# Interface mutations in a minibinder against a probable molybdenum cofactor guanylyltransferase

The target was the probable molybdenum cofactor guanylyltransferase from Candidatus Tectomicrobia.

Target sequence: MTPIFIDTDLVEENAIVSATASREVTGVVLAGGESRRMGQNKALMQLGGERLVDRVVRTLAESCAELLMVTNSPEVYADAGIRMVGDVWPGKGSLGGIYSAIYYADTPYVLVVACDMPFLQAASLTYLIEQIGDHDVVMPDVLGEQQPLHAIYGRTCLEPIRRRLEADRLKIVGFLPDVRVRTVTAAELHPFDPELLAFQNLNTPEEFEAAEHHLRGG

Starting minibinder sequence: MTEEEIRQALVNLIAAKARFERAREVYLKIPDDESGGAELRELIQAAVIHRVKETTYESLVAAA

A model of the two together, with the target as the first chain:
Amino acid sequence: MTPIFIDTDLVEENAIVSATASREVTGVVLAGGESRRMGQNKALMQLGGERLVDRVVRTLAESCAELLMVTNSPEVYADAGIRMVGDVWPGKGSLGGIYSAIYYADTPYVLVVACDMPFLQAASLTYLIEQIGDHDVVMPDVLGEQQPLHAIYGRTCLEPIRRRLEADRLKIVGFLPDVRVRTVTAAELHPFDPELLAFQNLNTPEEFEAAEHHLRGG
Amino acid sequence: MTEEEIRQALVNLIAAKARFERAREVYLKIPDDESGGAELRELIQAAVIHRVKETTYESLVAAA
């Protein structure tokens, strides 16, 4: 069988499939108040001369055509140049933020990341997008611990999450038994991120110092 | 030098495991009607660090 169009490059076909899948996913940054452990908004703290939020947004943009930020402080992030929305359910923690991401996104899936994960890997995010299939959630797992703030959630999660929020059951992973989850192992991510840098967040001055040292190559 | 590297990697692994176990214990005690966001984020961090230190130690032992 001879194809009619000239394109026979498997690399180009994979890029077309990947680009199509990324158009079904909105990249979402959660920039909420729980990030203020250091007496400052961690998203605005700098690493290597760049704000954490800007590093996260830049990397997320490599995998997702549409971006969204969930924040109750839109004036703080006005210069980020992406759509911003507030929480639908104030005071409901990160689960409330995930709900808001799904609720406001114009795509059937959201890829949710925290704003204090400066070492996100675009190749790992693309890999997660490629694992969606017919699942409701794509969720990394490290040592049996799910990574809900580096995960993909489908619109079908709205109702299960809403029931939890209405009952004040705020632990993020509590709704997962009600949906179809694709668990992504650390071994699957190893080719893209052997040190699991993407899942490290910065909470303390010591962690910022270590991250600065890492950026200097050592 | 390889024996010293293995010893240091083991010390690091033991510390990371203790941090992870402490973080899990703290998070599991958070009531279901509280977000526990800071505790969850520490648990996630500690789990990742533990995995990394475990891999480092195992690789050094395998190479010796």

All structures and outcomes below were predicted computationally, and none was tested experimentally.

## The binder's loop and the middle of helix 2

The first mutant changed E to S at position 34 of the binder's loop, where the glutamate had only grazed target L170 and K171. Predicted binding worsened, and the mutant could not be placed reliably on the target. Such light contacts did not explain the loss. The starting design remained the template, the best design so far and the basis for the next mutant.

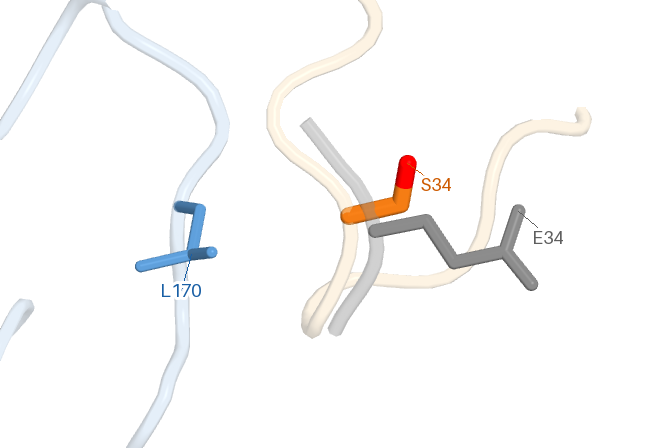
E to S at position 34 near target L170, with the old side chain in gray, the new one in orange and the target in blue. The close-ups each come from a single predicted structure, whose polar contacts are dashed; the text goes by what most predictions agree on, which may be fewer bonds.

In helix 2, I to N at position 44 replaced a side chain that rested against target Q147. Our model estimated that this greatly boosted binding. N44 kept the Q147 contact and added a hydrogen bond to the backbone of target Q146, probably satisfying a polar group that isoleucine could not. This mutant became the template.

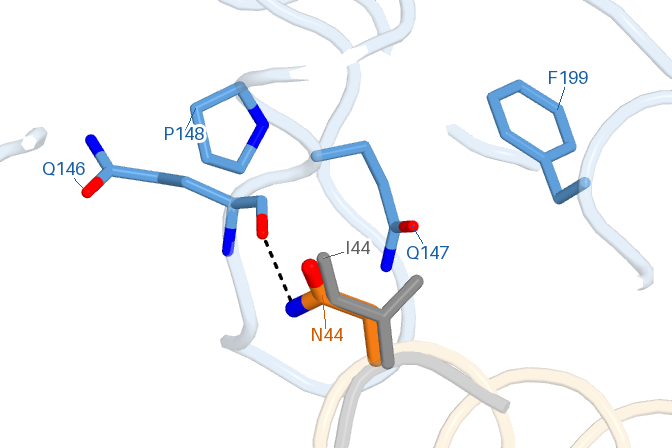
I to N at position 44, with target Q146, Q147, P148 and F199.

S to Y at position 35 enlarged a loop residue that lay against target L170. The mutant was predicted to bind far less strongly than the template and was dropped. No dependable binding arrangement emerged, possibly because the loop had no room for an aromatic ring.

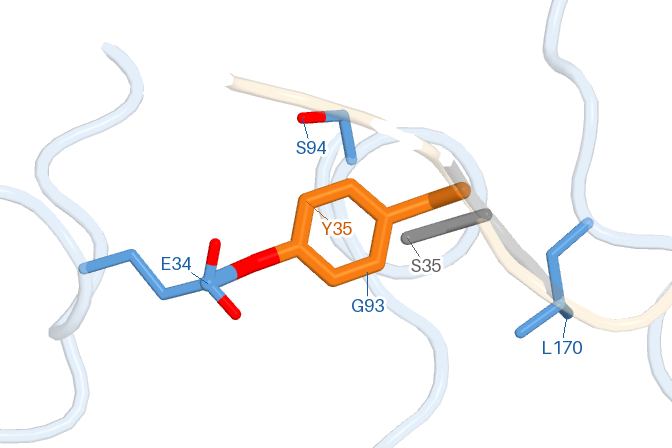
S to Y at binder position 35, with target E34, G93, S94 and L170.

Q to Y at position 45 removed an amide that hydrogen-bonded to target N201 and E207. Put simply, the modelled binder stuck about as tightly as before, and the template kept Q45. The tyrosine lay against target Q200, N201 and E207, so broader packing may have offset the lost hydrogen bonds.

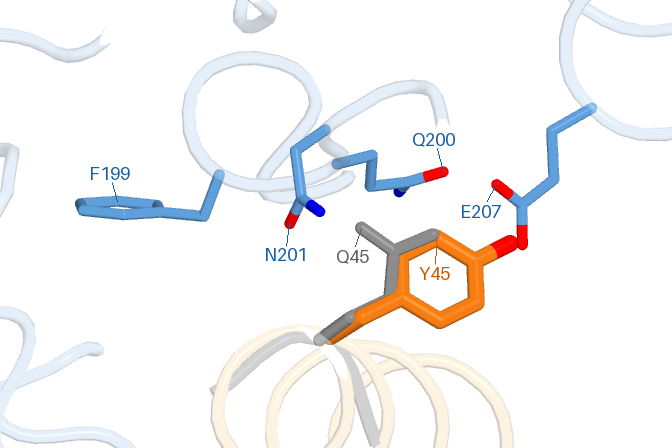
Q to Y at position 45, with target F199, Q200, N201 and E207.

A double mutant combined Q to S at position 45 with V to N at position 48. Q45 had bonded to target N201 and E207, while V48 sat among target V142, L196 and F199. The pair rendered the binder less sticky in the prediction and was not kept. S45 bonded only to E207, N48 met target Q200 instead of the hydrophobic patch, and the binder shifted, losing helix 1 contacts with target E145 and K171. A polar residue probably suited the patch poorly, although neither mutation was tested alone.

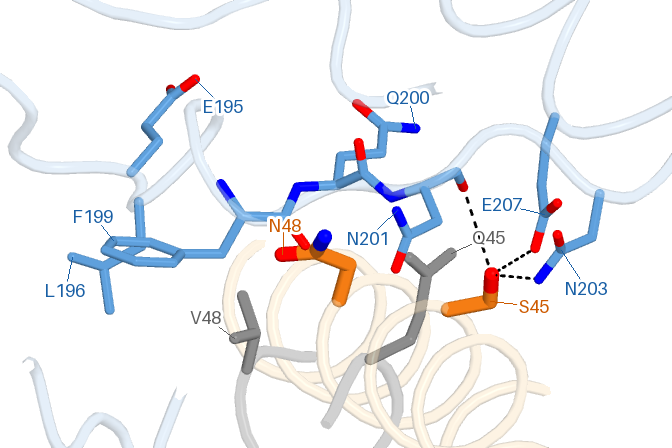
Q to S at position 45 and V to N at position 48, with target E195, L196, F199, Q200, N201, N203 and E207.

L to R at position 43 put a positive charge where leucine had touched target E145. Computed binding worsened, so L43 stayed. The arginine formed a salt bridge with E145 and a hydrogen bond to the backbone of target Q146, and binder R19 paired with target E207. These gains did not explain the outcome, though the cost of stripping water from charged groups may have outweighed them.

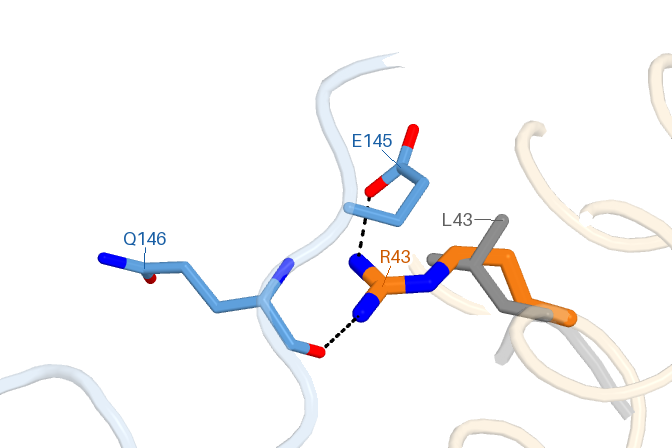
L to R at position 43, with target E145 and Q146.

## The loop's aspartates

D to V at position 32 was paired with D to R at position 33. D32 had leaned on target R169 and shared a backbone-to-backbone hydrogen bond with target L170, while D33 touched target D168. Our model estimated that the pair sharply diminished binding, and it was set aside. The mutant had no reliable placement, perhaps because the loop had lost negative charge beside target R164, R169 and K171.

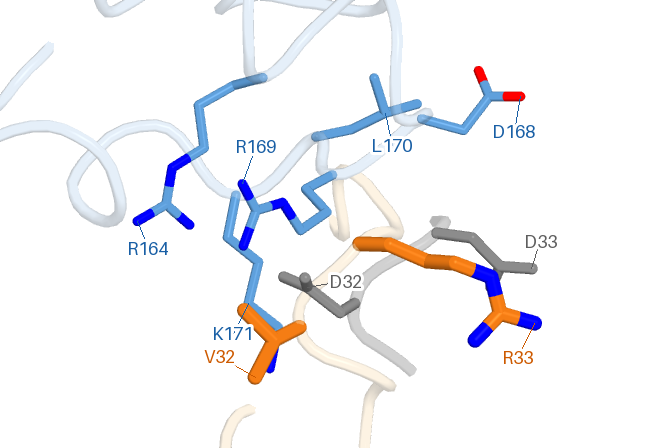
D to V at position 32 and D to R at position 33, overlaid on the template's pose, with target R164, D168, R169, L170 and K171.

D to L at position 32 altered the same neighbor of target R169 and L170 while leaving binder D33 intact. This mutant was predicted to bind far less strongly than the template and was discarded. It too could not be positioned with confidence. A hydrophobic residue at position 32 was thus enough for a large loss, suggesting that this basic stretch of the target preferred an acidic partner.

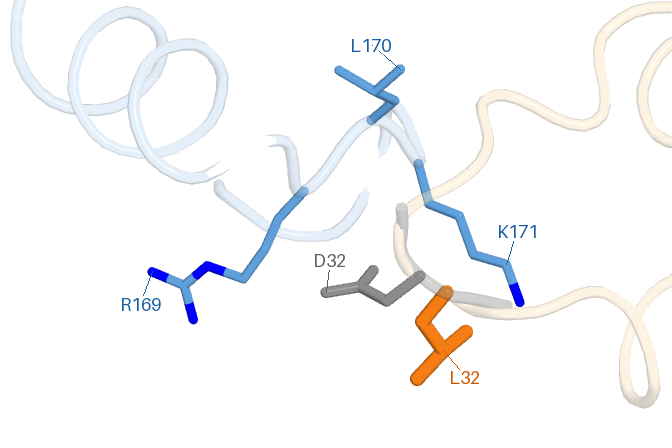
D to L at position 32, overlaid on the template's pose, with target R169, L170 and K171.

## Helix 2 at the hydrophobic patch

H to F at position 50 exchanged the ring that lay against target L143. In short, the binder was expected to stick much as before, and H50 was retained. Phenylalanine made the same contact, so either ring seemed adequate.

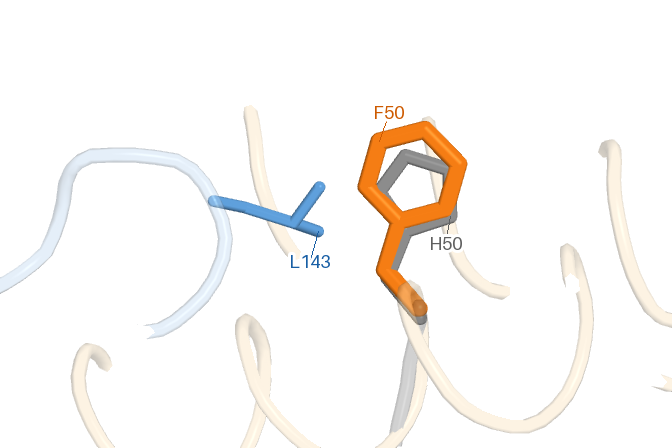
H to F at position 50, with target L143.

R to Y at position 51 replaced an arginine that stretched across target V142, L143 and L196. The mutation made the modelled binder stickier toward the target and entered the template. Y51 kept those contacts and also reached target A186. An aromatic ring probably matched this nonpolar surface better than a flexible, charged side chain did.

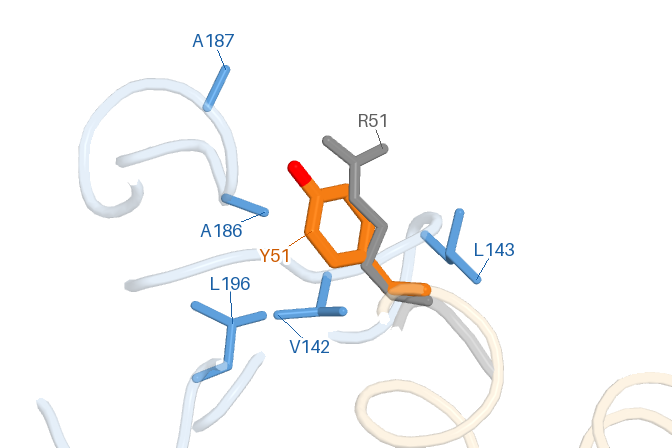
R to Y at position 51, with target V142, L143, A186, A187 and L196.

## Polar contacts of the loop and helix 2

S to G at position 35 came together with G to D at position 37. In this template S35 only brushed target G93 and L170, and G37 had no consistent partner. Predicted binding improved, and both mutations were carried forward. G35 skimmed target L170 and K171, whereas D37 hydrogen-bonded to the backbone and side chain of target S94, as a carboxylate is well suited to do. Binder D32 also gained a hydrogen bond to the K171 backbone.

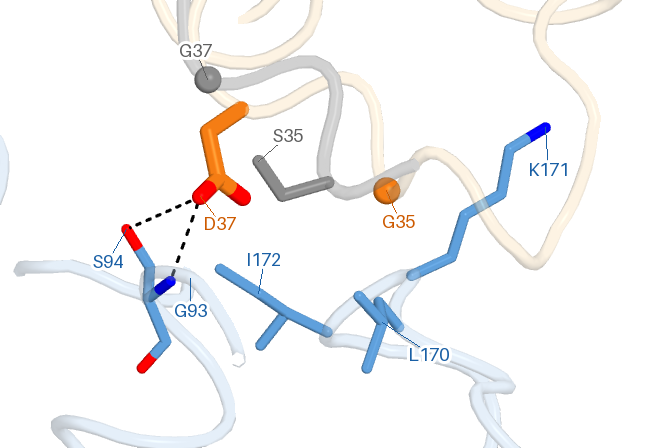
S to G at position 35 and G to D at position 37, with target G93, S94, L170, K171 and I172.

G to S at position 35 restored serine where glycine had lightly touched target L170 and K171. Our model estimated that binding hardly changed, and the template kept G35. Serine made only glancing contacts, and binder D32 lost its bond to K171 at no evident cost. The preceding gain therefore appeared to come from D37.

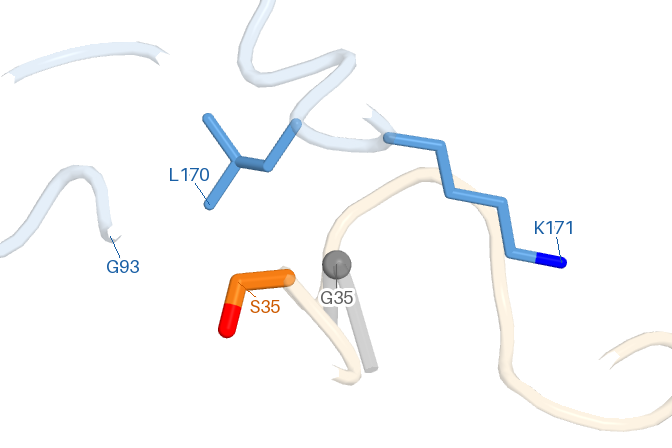
G to S at position 35, with target G93, L170 and K171.

The next mutant carried D to E at position 32 and N to S at position 44. D32 had by then formed salt bridges with target R164 and R169 alongside its bonds to the target backbone, and N44 engaged target Q146 and Q147. The mutant was predicted to bind about as strongly as the template and was not adopted. E32 kept its contacts with target R169 and L170 but lacked the salt bridges, while S44 still bonded to the Q146 backbone. Negative charge at position 32 and a small hydrogen-bonding group at position 44 may have mattered more than the exact residues.

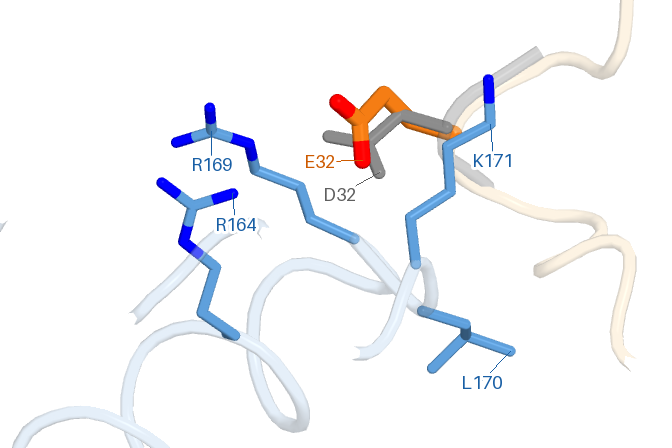
D to E at position 32, with target R164, R169, L170 and K171.

## The target-facing sides of both helices

V to F at position 48 was combined with Y to M at position 51. V48 had nestled among target V142, L196, F199 and Q200, and Y51 had covered target V142, L143, A186 and L196. Put simply, the modelled binder stuck far less tightly, and the template stood. F48 met target L197 and Q200, and M51 reached only L143, so neither touched V142 or L196. Phenylalanine may have been too bulky, but its effect could not be separated from the loss of tyrosine.

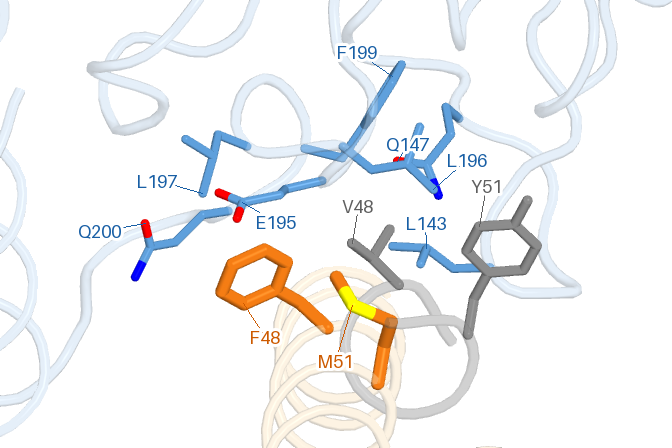
V to F at position 48 and Y to M at position 51, with target L143, Q147, E195, L196, L197, F199 and Q200.

F to Y at position 20, in helix 1, accompanied Y to L at position 51. F20 had rested on target L143 and E145, and Y51 on the hydrophobic patch. The pair left the binder about equally sticky in the prediction and was not carried forward. Y20 hydrogen-bonded to E145, while L51 touched only target V142 and L143. A gain may have cancelled a loss, or both mutations may have been neutral.

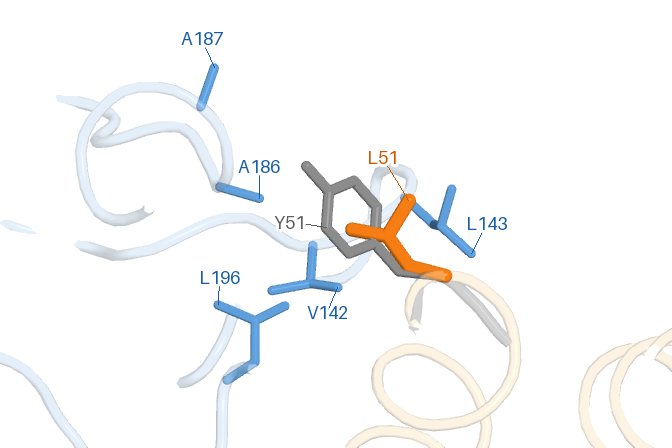
Y to L at position 51, with target V142, L143, A186, A187 and L196.

V to I at position 48 slightly enlarged the side chain facing target V142, L196, F199 and Q200. Computed binding held, and V48 stayed. Isoleucine touched the same residues, consistent with a site that accepted modest, branched hydrophobic groups.

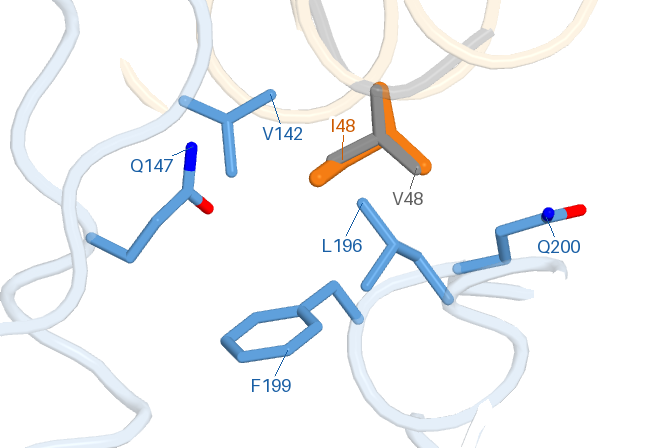
V to I at position 48, with target V142, Q147, L196, F199 and Q200.

N to Y at position 44 replaced the amide that bonded to the backbone of target Q146 and lay against target Q147. Our model estimated that this greatly diminished binding, so N44 was kept. Y44 still touched Q147 but made no hydrogen bond. As with the original isoleucine, the likely weakness was the absence of the bond that both asparagine and serine supplied.

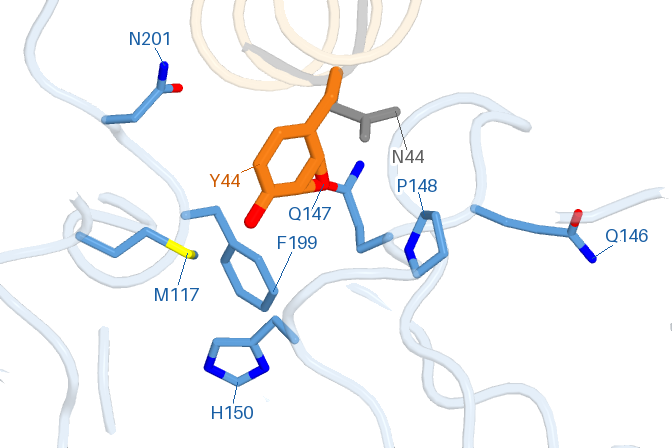
N to Y at position 44, with target M117, Q146, Q147, P148, H150, F199 and N201.

F to H at position 20 changed the ring resting on target L143 and E145. The mutant was predicted to bind more strongly than the template and replaced it. H20 preserved both contacts and added a hydrogen bond to E145, while binder L40 gained contact with target P148. Histidine probably helped by combining packing with a polar bond, whereas tyrosine had made such a bond without touching L143.

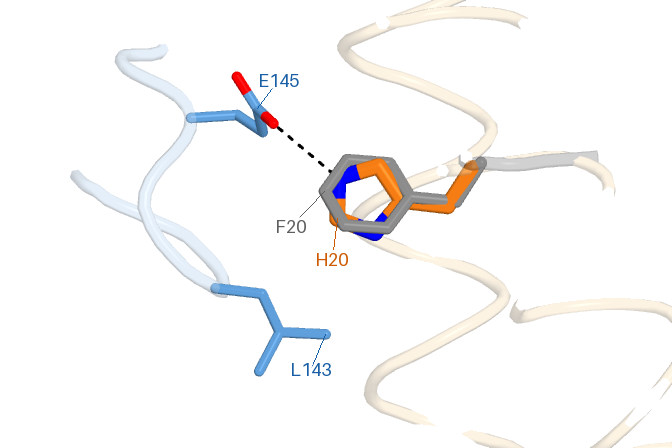
F to H at position 20, with target L143 and E145.

## The interface as a whole

The best design of the series differed from the start by H20, G35, D37, N44 and Y51. It ranked far above the start in predicted binding, and its interface was modelled with confidence.

Final sequence: MTEEEIRQALVNLIAAKARHERAREVYLKIPDDEGGDAELRELNQAAVIHYVKETTYESLVAAA

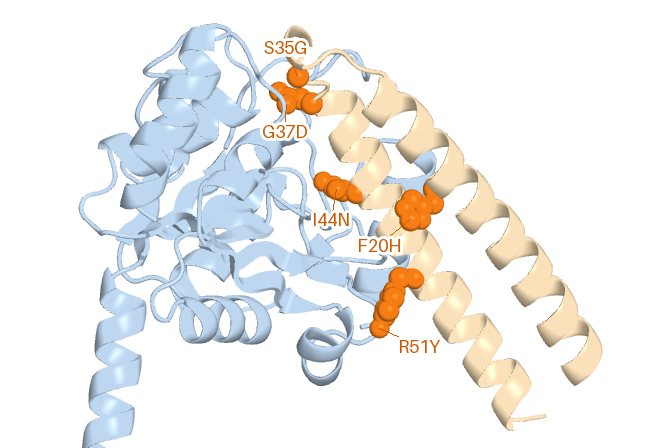
The final complex, with the target in pale blue, the binder in pale orange and the side chains that differ from the start as orange spheres.

The predictions favored compact polar side chains that hydrogen-bonded to the target's loops: binder N44 to the Q146 backbone, binder D37 to S94 and binder H20 to E145. They also favored an acidic residue at binder position 32, facing target R164 and R169. On the target's hydrophobic patch around V142, L143 and L196, they preferred valine or isoleucine at binder position 48, and tyrosine over arginine at position 51. Binder positions 45 and 50 tolerated the aromatic replacements tried, and position 35 accepted glycine or serine.

In the binder, the predictions disfavored hydrophobic residues at position 32, serine at 34, tyrosine at 35, and isoleucine or tyrosine at 44. Asparagine and phenylalanine at position 48 also looked unfavorable, though each was seen only in a double mutant. Arginine at position 43 fared worse than leucine despite its salt bridge, so added contacts alone did not ensure better predicted binding.